# Mutating an antibody Fv against an Ensifer DUF982 protein

The target is a DUF982 domain-containing protein from Ensifer.

Target sequence: MVESWNKCVIISLPELDGAQIVWTPNKATVLLGENWPAASGVAYFDAVDKCSDAMVGTYPWEQVRVAFIAAIAEAKVTRLR

Starting Fv, numbered sequentially along each chain: VH: EVKLEESGGGLVQPGGSMKLSCAASGFTKSSYEINWVRQSPEKGLEWVAEINMGGDSEAIYYAESVKERFTILRDDSKSSVYLQMNSLRAEDTGIYYCSRLLAELRGKPGFLFDVWGAGTTVTVSS VL: DIQMTQSPTSLSASVGETVTITCRTSENIYKLLTWYQQKQGKSPQVLVYNSNNLADGVPSRFSGSGSGTQYSLKINSLQPEDFGTYYCQHFHQDLVTFGGGTKLEIK

Backbone model:
Amino acid sequence: MVESWNKCVIISLPELDGAQIVWTPNKATVLLGENWPAASGVAYFDAVDKCSDAMVGTYPWEQVRVAFIAAIAEAKVTRLR
Amino acid sequence: EVKLEESGGGLVQPGGSMKLSCAASGFTKSSYEINWVRQSPEKGLEWVAEINMGGDSEAIYYAESVKERFTILRDDSKSSVYLQMNSLRAEDTGIYYCSRLLAELRGKPGFLFDVWGAGTTVTVSS
Amino acid sequence: DIQMTQSPTSLSASVGETVTITCRTSENIYKLLTWYQQKQGKSPQVLVYNSNNLADGVPSRFSGSGSGTQYSLKINSLQPEDFGTYYCQHFHQDLVTFGGGTKLEIK
Repeated sequence: MVESWNKCVIISLPELDGAQIVWTPNKATVLLGENWPAASGVAYFDAVDKCSDAMVGTYPWEQVRVAFIAAIAEAKVTRLR
Repeated sequence: EVKLEESGGGLVQPGGSMKLSCAASGFTKSSYEINWVRQSPEKGLEWVAEINMGGDSEAIYYAESVKERFTILRDDSKSSVYLQMNSLRAEDTGIYYCSRLLAELRGKPGFLFDVWGAGTTVTVSS
Repeated sequence: DIQMTQSPTSLSASVGETVTITCRTSENIYKLLTWYQQKQGKSPQVLVYNSNNLADGVPSRFSGSGSGTQYSLKINSLQPEDFGTYYCQHFHQDLVTFGGGTKLEIK
């Protein structure tokens, strides 16, 4: 069984070419840690924490998606979905 | 095989109401997105509404031109989507398709309608 | 809303010719543009997605290109079965927009 969100999140980040499709907390963690515009803010750290918890099986994946979207809004990252 | 079948079209007077149905079959994913797209000679293809099927919560979107007059509904137990159309106008005349929206294909992002029904015709005329 | 301008509105060409249809947008759409072919009396079918990826079963004489705000669909060596109407389509913030269409008539 392949685990993923029911709906992906699609964003554009300044340092990456092309749109980024995010189906999982794993991908979100990579983007938050390596390609995020600023590693700061309440929503940013909340998303990082929840992604970490989901990857070890201690947090619901759909709620991580909500937190990731909040971090996108906080950082003013272009959201395409 | 994924299939979509529309029904419920016909002739209706301006100001009237009509309900369209879209029956889905052959879907293997537990969640998928169904859209209504209509077509007229004057406007070509025009997106109408979207609803997700099978998800924990509904995500519903409407085109501005139909907002507050049309309602998209789902019945997961029948794998069906409905479009309730009220206060119909002449400009609502057209062929109504239901279609599946994909957000990616083969690892590439690309919002695309890959499965379409044959369409059902709605005529709004006095 | 993102404005989409598809041109030309109609086009006549002979079998064997190469034609190009364009779609321009009012702002960057990050290559999230899809091309459809619709034959008379039929539902639309995907030709190209993500600007330049050919859908399964689509002949290689079709190709898409573009980025930013300008995109093109090219049909090499036009065949009689290519007659029909072509649409571009973009998705933005959960809303879908289609271009106005291009009617391709074979001389």

All structures and binding effects here are computed rather than measured.

## CDR-H1 and the CDR3 loops

Predicted binding by the VH Glu33 to Val mutant trails that of the running best, which is the starting Fv. The mutation replaces a CDR-H1 acid with a short, branched hydrophobe. Neither design docks reliably, so no contacts explain the drop.

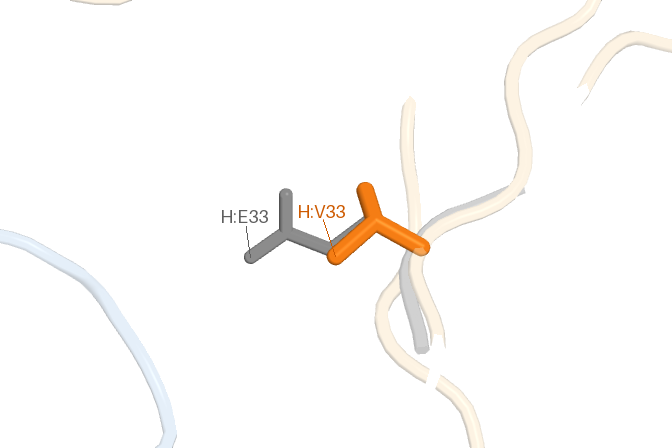
VH Glu33 to Val, with the old side chain gray, the new one orange and no target residue (blue in close-ups) near enough to draw. Each close-up shows one of several predicted models, with close polar atoms joined by dashes; some don't hold up in repeat predictions, and the text doesn't count them.

For the binder carrying VH Glu33 to Arg, the modelled association is disfavored relative to the running best. Reversing the charge leaves the pose just as uncertain.

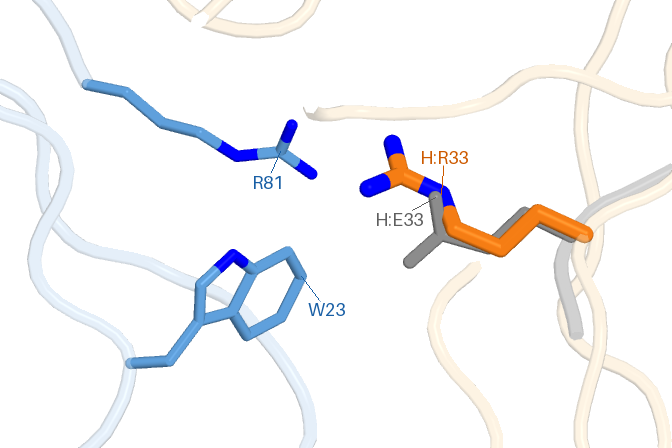
VH Glu33 to Arg, with target Trp23 and Arg81.

Next to the running best, the VL Asp94 to Asn mutant is predicted to bind worse. Asn keeps the shape of this CDR-L3 residue but drops its charge. That suggests the charge matters, though neither model is settled enough to assign it a partner.

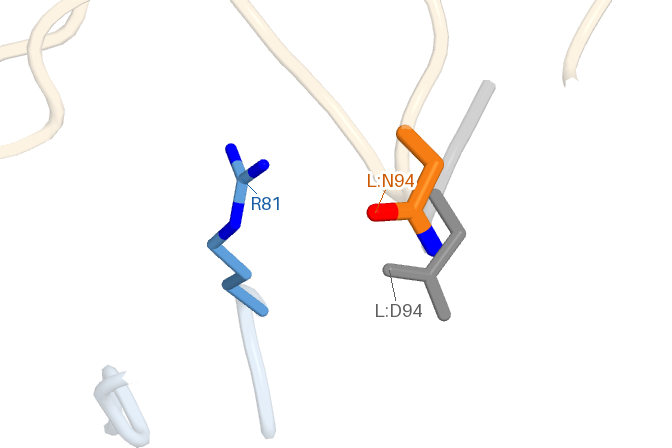
VL Asp94 to Asn, with target Arg81.

With VH Phe111 to Pro, predicted binding stays about the same as for the running best. CDR-H3 loses an aromatic ring and gains a backbone constraint, and the Fv still finds no dependable pose.

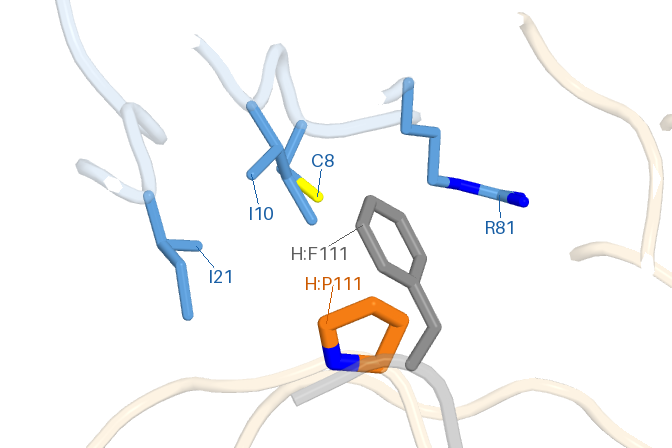
VH Phe111 to Pro, with target Cys8, Ile10, Ile21 and Arg81.

Computed affinity after VL Asp94 to Gln stands below that of the running best. Docking remains unresolved, but a longer neutral amide apparently cannot replace the acid either.

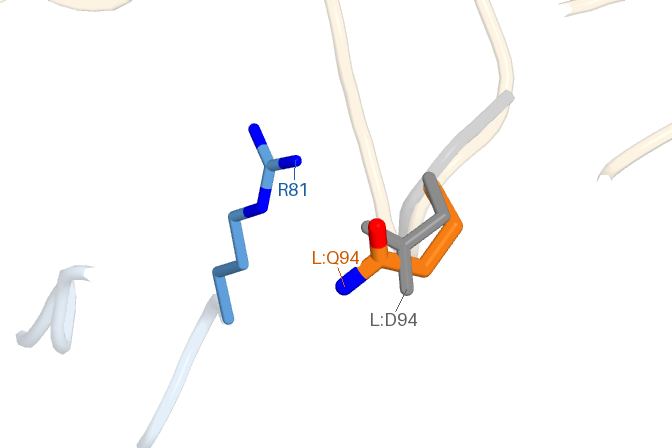
VL Asp94 to Gln, with target Arg81.

Predicted binding by the VH Ala103 to Phe mutant resembles that of the running best. The ring adds hydrophobic bulk to CDR-H3 without anchoring the Fv in a definite orientation.

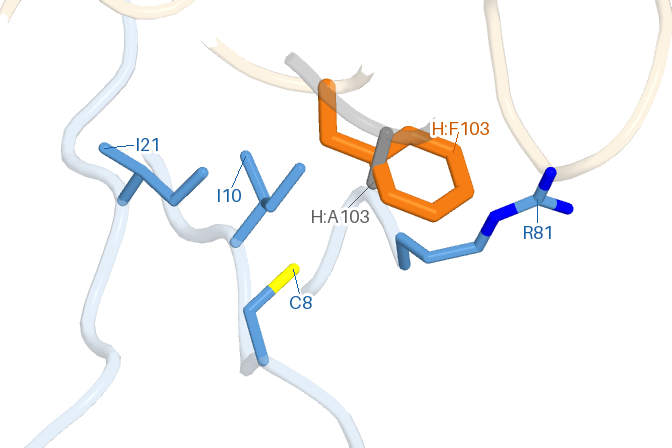
VH Ala103 to Phe, with target Cys8, Ile10, Ile21 and Arg81.

## CDR-L1

For the binder carrying VL Leu32 to Phe, the computed association is less favorable than for the running best. A larger, stiffer side chain may be harder to accommodate, but neither pose is trustworthy enough to show it.

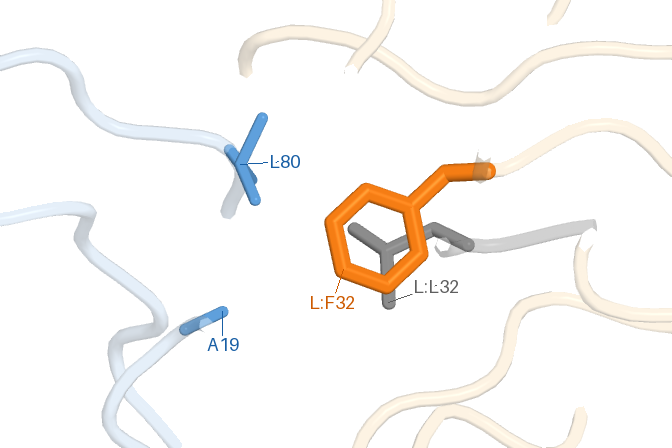
VL Leu32 to Phe, with target Ala19 and Leu80.

Next to the running best, the VL Leu32 to Ser mutant is expected to bind about equally well. Its placement is still uncertain, but this position seems to tolerate shrinking better than growing. Leu stays.

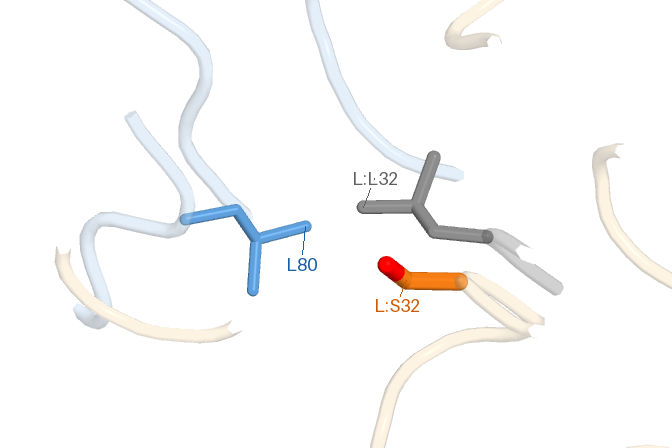
VL Leu32 to Ser, with target Leu80.

With VL Tyr30 to Trp, predicted binding deteriorates relative to the running best. The residue stays aromatic but grows and loses its hydroxyl. There are no reliable contacts to say which difference matters.

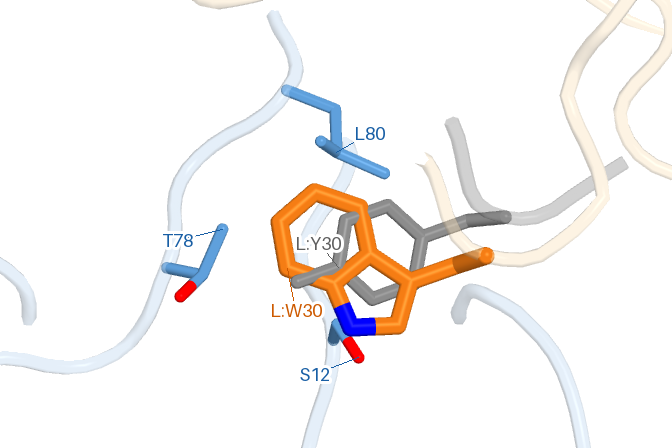
VL Tyr30 to Trp, with target Ser12, Thr78 and Leu80.

Modelled affinity after VL Tyr30 to Glu falls below that of the running best. The pose is again undefined. Since both a bigger ring and an acid lose ground, Tyr's particular size and chemistry may suit this spot.

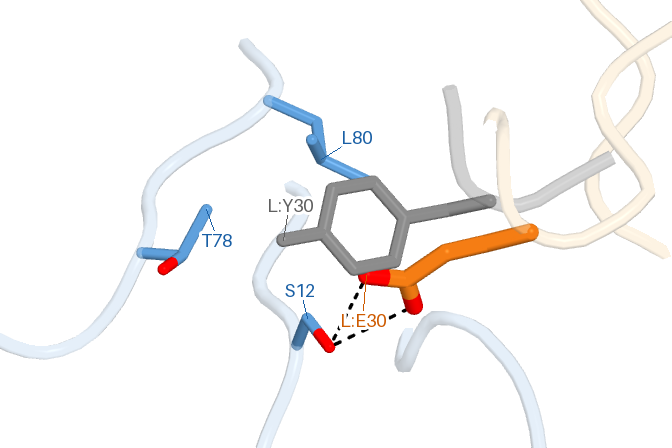
VL Tyr30 to Glu, with target Ser12, Thr78 and Leu80.

## CDR-L3 and CDR-H3

Predicted binding by the VL Asp94 to Ser mutant trails that of the running best. There is no firm pose to inspect, but Asn, Gln and Ser differ in size and all remove the negative charge, making that the likeliest common cause.

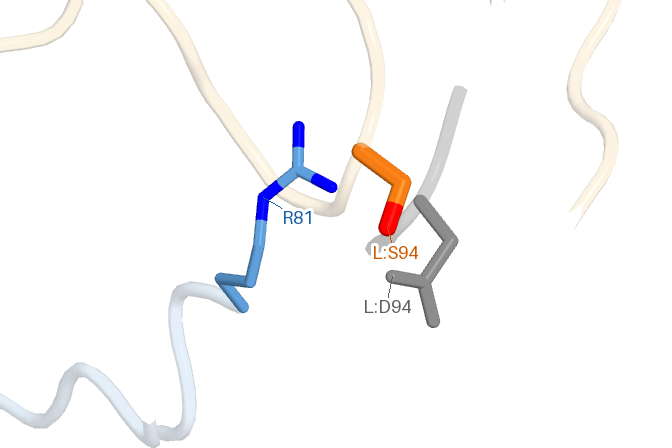
VL Asp94 to Ser, with target Arg81.

For the binder carrying VH Pro109 to Gly, the predicted association is roughly on par with the running best. Gly should loosen CDR-H3, and the docking stays ambiguous.

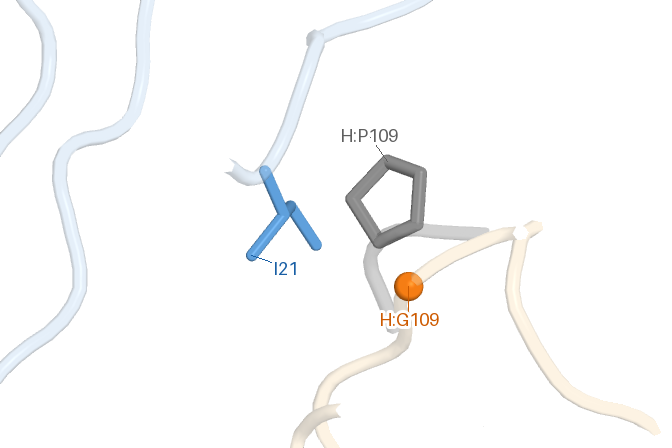
VH Pro109 to Gly, with target Ile21.

Next to the running best, the VL Val96 to Trp mutant is predicted to bind far better. The Fv now adopts a credible pose, yet Trp96 itself makes no consistent contact with the target. This part of CDR-L3 usually lies near the VH/VL junction, so the large ring may support the surrounding loops, though the contacts don't establish that. This mutant becomes the running best.

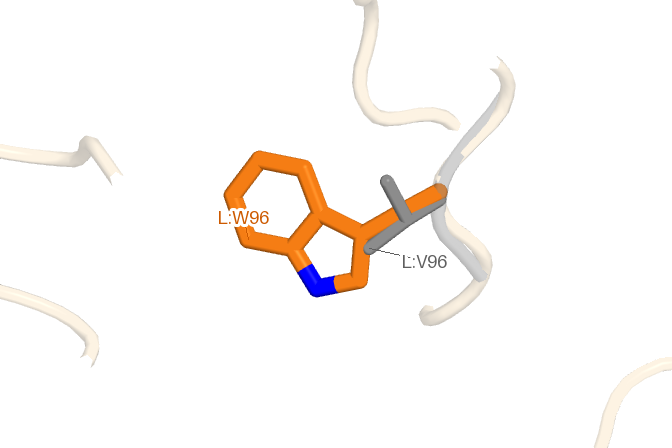
VL Val96 to Trp, with no target residue near enough to draw.

With VL Gln93 to Pro, predicted binding deteriorates sharply relative to the running best. Gln93 only grazes target Leu80, but with Pro the whole pose becomes unreliable. So slight a contact is unlikely to account for that. More plausibly, Pro restricts the backbone and removes its NH, distorting CDR-L3 right beside VL Asp94. Gln stays.

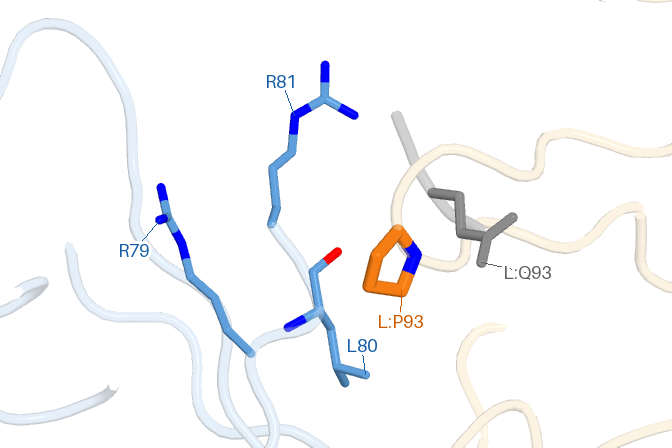
VL Gln93 to Pro, with target Arg79, Leu80 and Arg81.

## CDR-H2 and CDR-H1

Computed affinity after VH Met53 to Lys stands above that of the running best. Met53, in CDR-H2, has no lasting contact with the target, whereas Lys hydrogen-bonds to target Ser4 and packs against Asn6. A long side chain with a polar tip seems a better match for this polar loop.

Elsewhere, VH Leu101 now rests against target Trp23 and VL Phe91 against target Ile10, so some of the gain may come from better overall seating. Lys53 joins VL Trp96 in the running best.

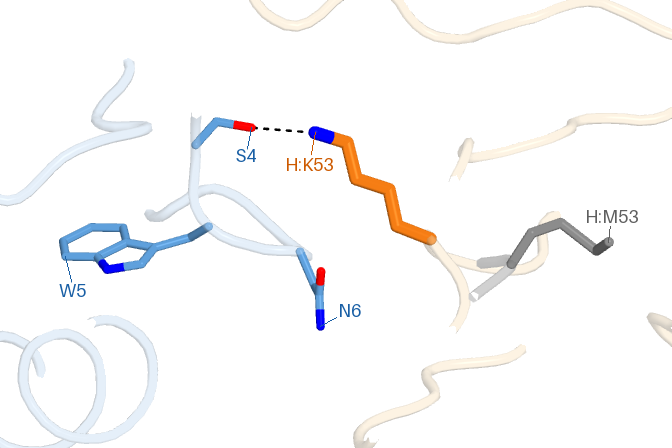
VH Met53 to Lys, with target Ser4, Trp5 and Asn6.

Predicted binding by the VH Glu33 to Met mutant surpasses that of the running best. Glu33 forms a salt bridge with target Arg81, which Met gives up to pack against target Trp23, while VH Leu101 loses its contact with that ring. VH Asn52 gains packing on target Lys7, VH Tyr61 gains packing on Arg81, and VH Lys53 adds a backbone-to-backbone hydrogen bond with Asn6.

Met is long, flexible and uncharged, which probably suits an indole surface. Val may be too short and Arg too unwelcome near Arg81, but both were tried in the starting Fv, so the comparison is loose. Met33 is carried forward.

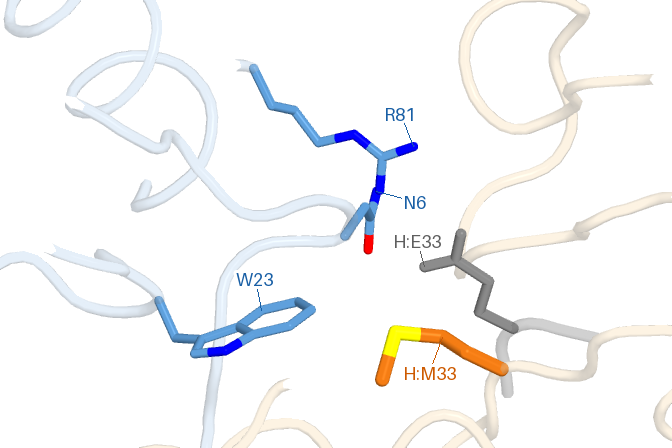
VH Glu33 to Met, with target Asn6, Trp23 and Arg81.

For the binder carrying VH Glu58 to Val, the modelled association is strongly disfavored relative to the running best. Glu58, in CDR-H2, is linked to target Lys7 by a backbone hydrogen bond, and Val keeps no steady hold on the target. VH Ala59 picks up packing on Lys7, but two more backbone hydrogen bonds disappear: VH Lys53 to target Asn6 and VH Ala103 to target Trp23. Losses in both CDR-H2 and CDR-H3 suggest that Glu58 helps position VH as a whole, so it stays.

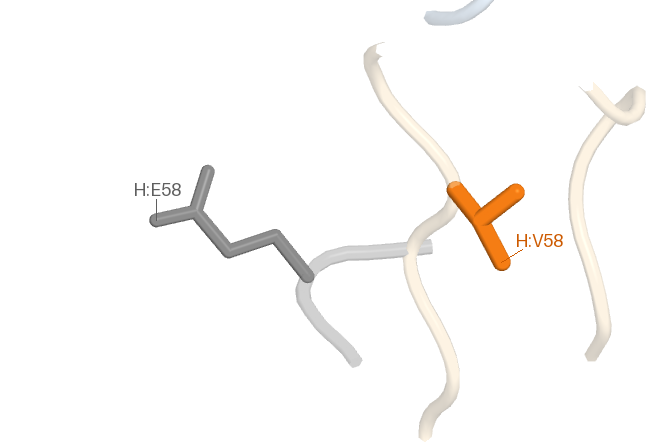
VH Glu58 to Val, with no target residue near enough to draw.

## The whole interface

The best design overall carries VL Val96 to Trp, VH Met53 to Lys and VH Glu33 to Met. It has a well-defined modelled interface and is predicted to bind far better than the starting Fv.

Final Fv: VH: EVKLEESGGGLVQPGGSMKLSCAASGFTKSSYMINWVRQSPEKGLEWVAEINKGGDSEAIYYAESVKERFTILRDDSKSSVYLQMNSLRAEDTGIYYCSRLLAELRGKPGFLFDVWGAGTTVTVSS VL: DIQMTQSPTSLSASVGETVTITCRTSENIYKLLTWYQQKQGKSPQVLVYNSNNLADGVPSRFSGSGSGTQYSLKINSLQPEDFGTYYCQHFHQDLWTFGGGTKLEIK

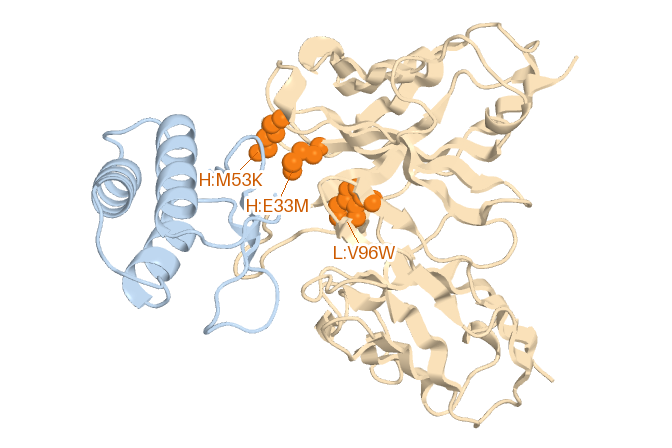
The final complex, with the target pale blue, the Fv pale orange and the mutated side chains as orange spheres.

The predictions favor acids around target Arg81. VH Glu50 and VL Asp94 both form salt bridges to it, which fits the poor showing of every neutral replacement for Asp94. VH Tyr61 and VL Phe91 pack against the same arginine.

On the target's strands, the models use hydrophobic cover. VH Phe111 lies on Ile10, Ile21 and the nearby loop residue Cys8, VL Phe91 on Ile10, and VL Leu32 on Ile21 and the loop residue Ala19. Phe111 and Leu32 tolerated substitution before a pose emerged, so their importance is less certain. Target Trp23 takes nonpolar packing from VH Met33 and Ala103, plus backbone hydrogen bonds with VH Ala103 and Gly110.

The target loop from Ser4 to Lys7 favors polar partners: Lys at VH 53 and Glu at VH 58, backed by VH Asn52 and Tyr61. In CDR-L1, VL Lys31 packs on target Asp17 and Gly18 and forms a salt bridge with Asp17. VL Tyr30 covers target Ser12, Ala19 and Leu80, and pairs its backbone with that of Ala19.

The largest predicted gain comes from Trp at VL 96, so keep it despite its lack of steady target contact. The predictions argue most strongly against Pro at VL 93 and Val at VH 58. They also disfavor neutralizing VL Asp94, Trp or Glu at VL 30, Phe at VL 32, and Val or Arg at VH 33.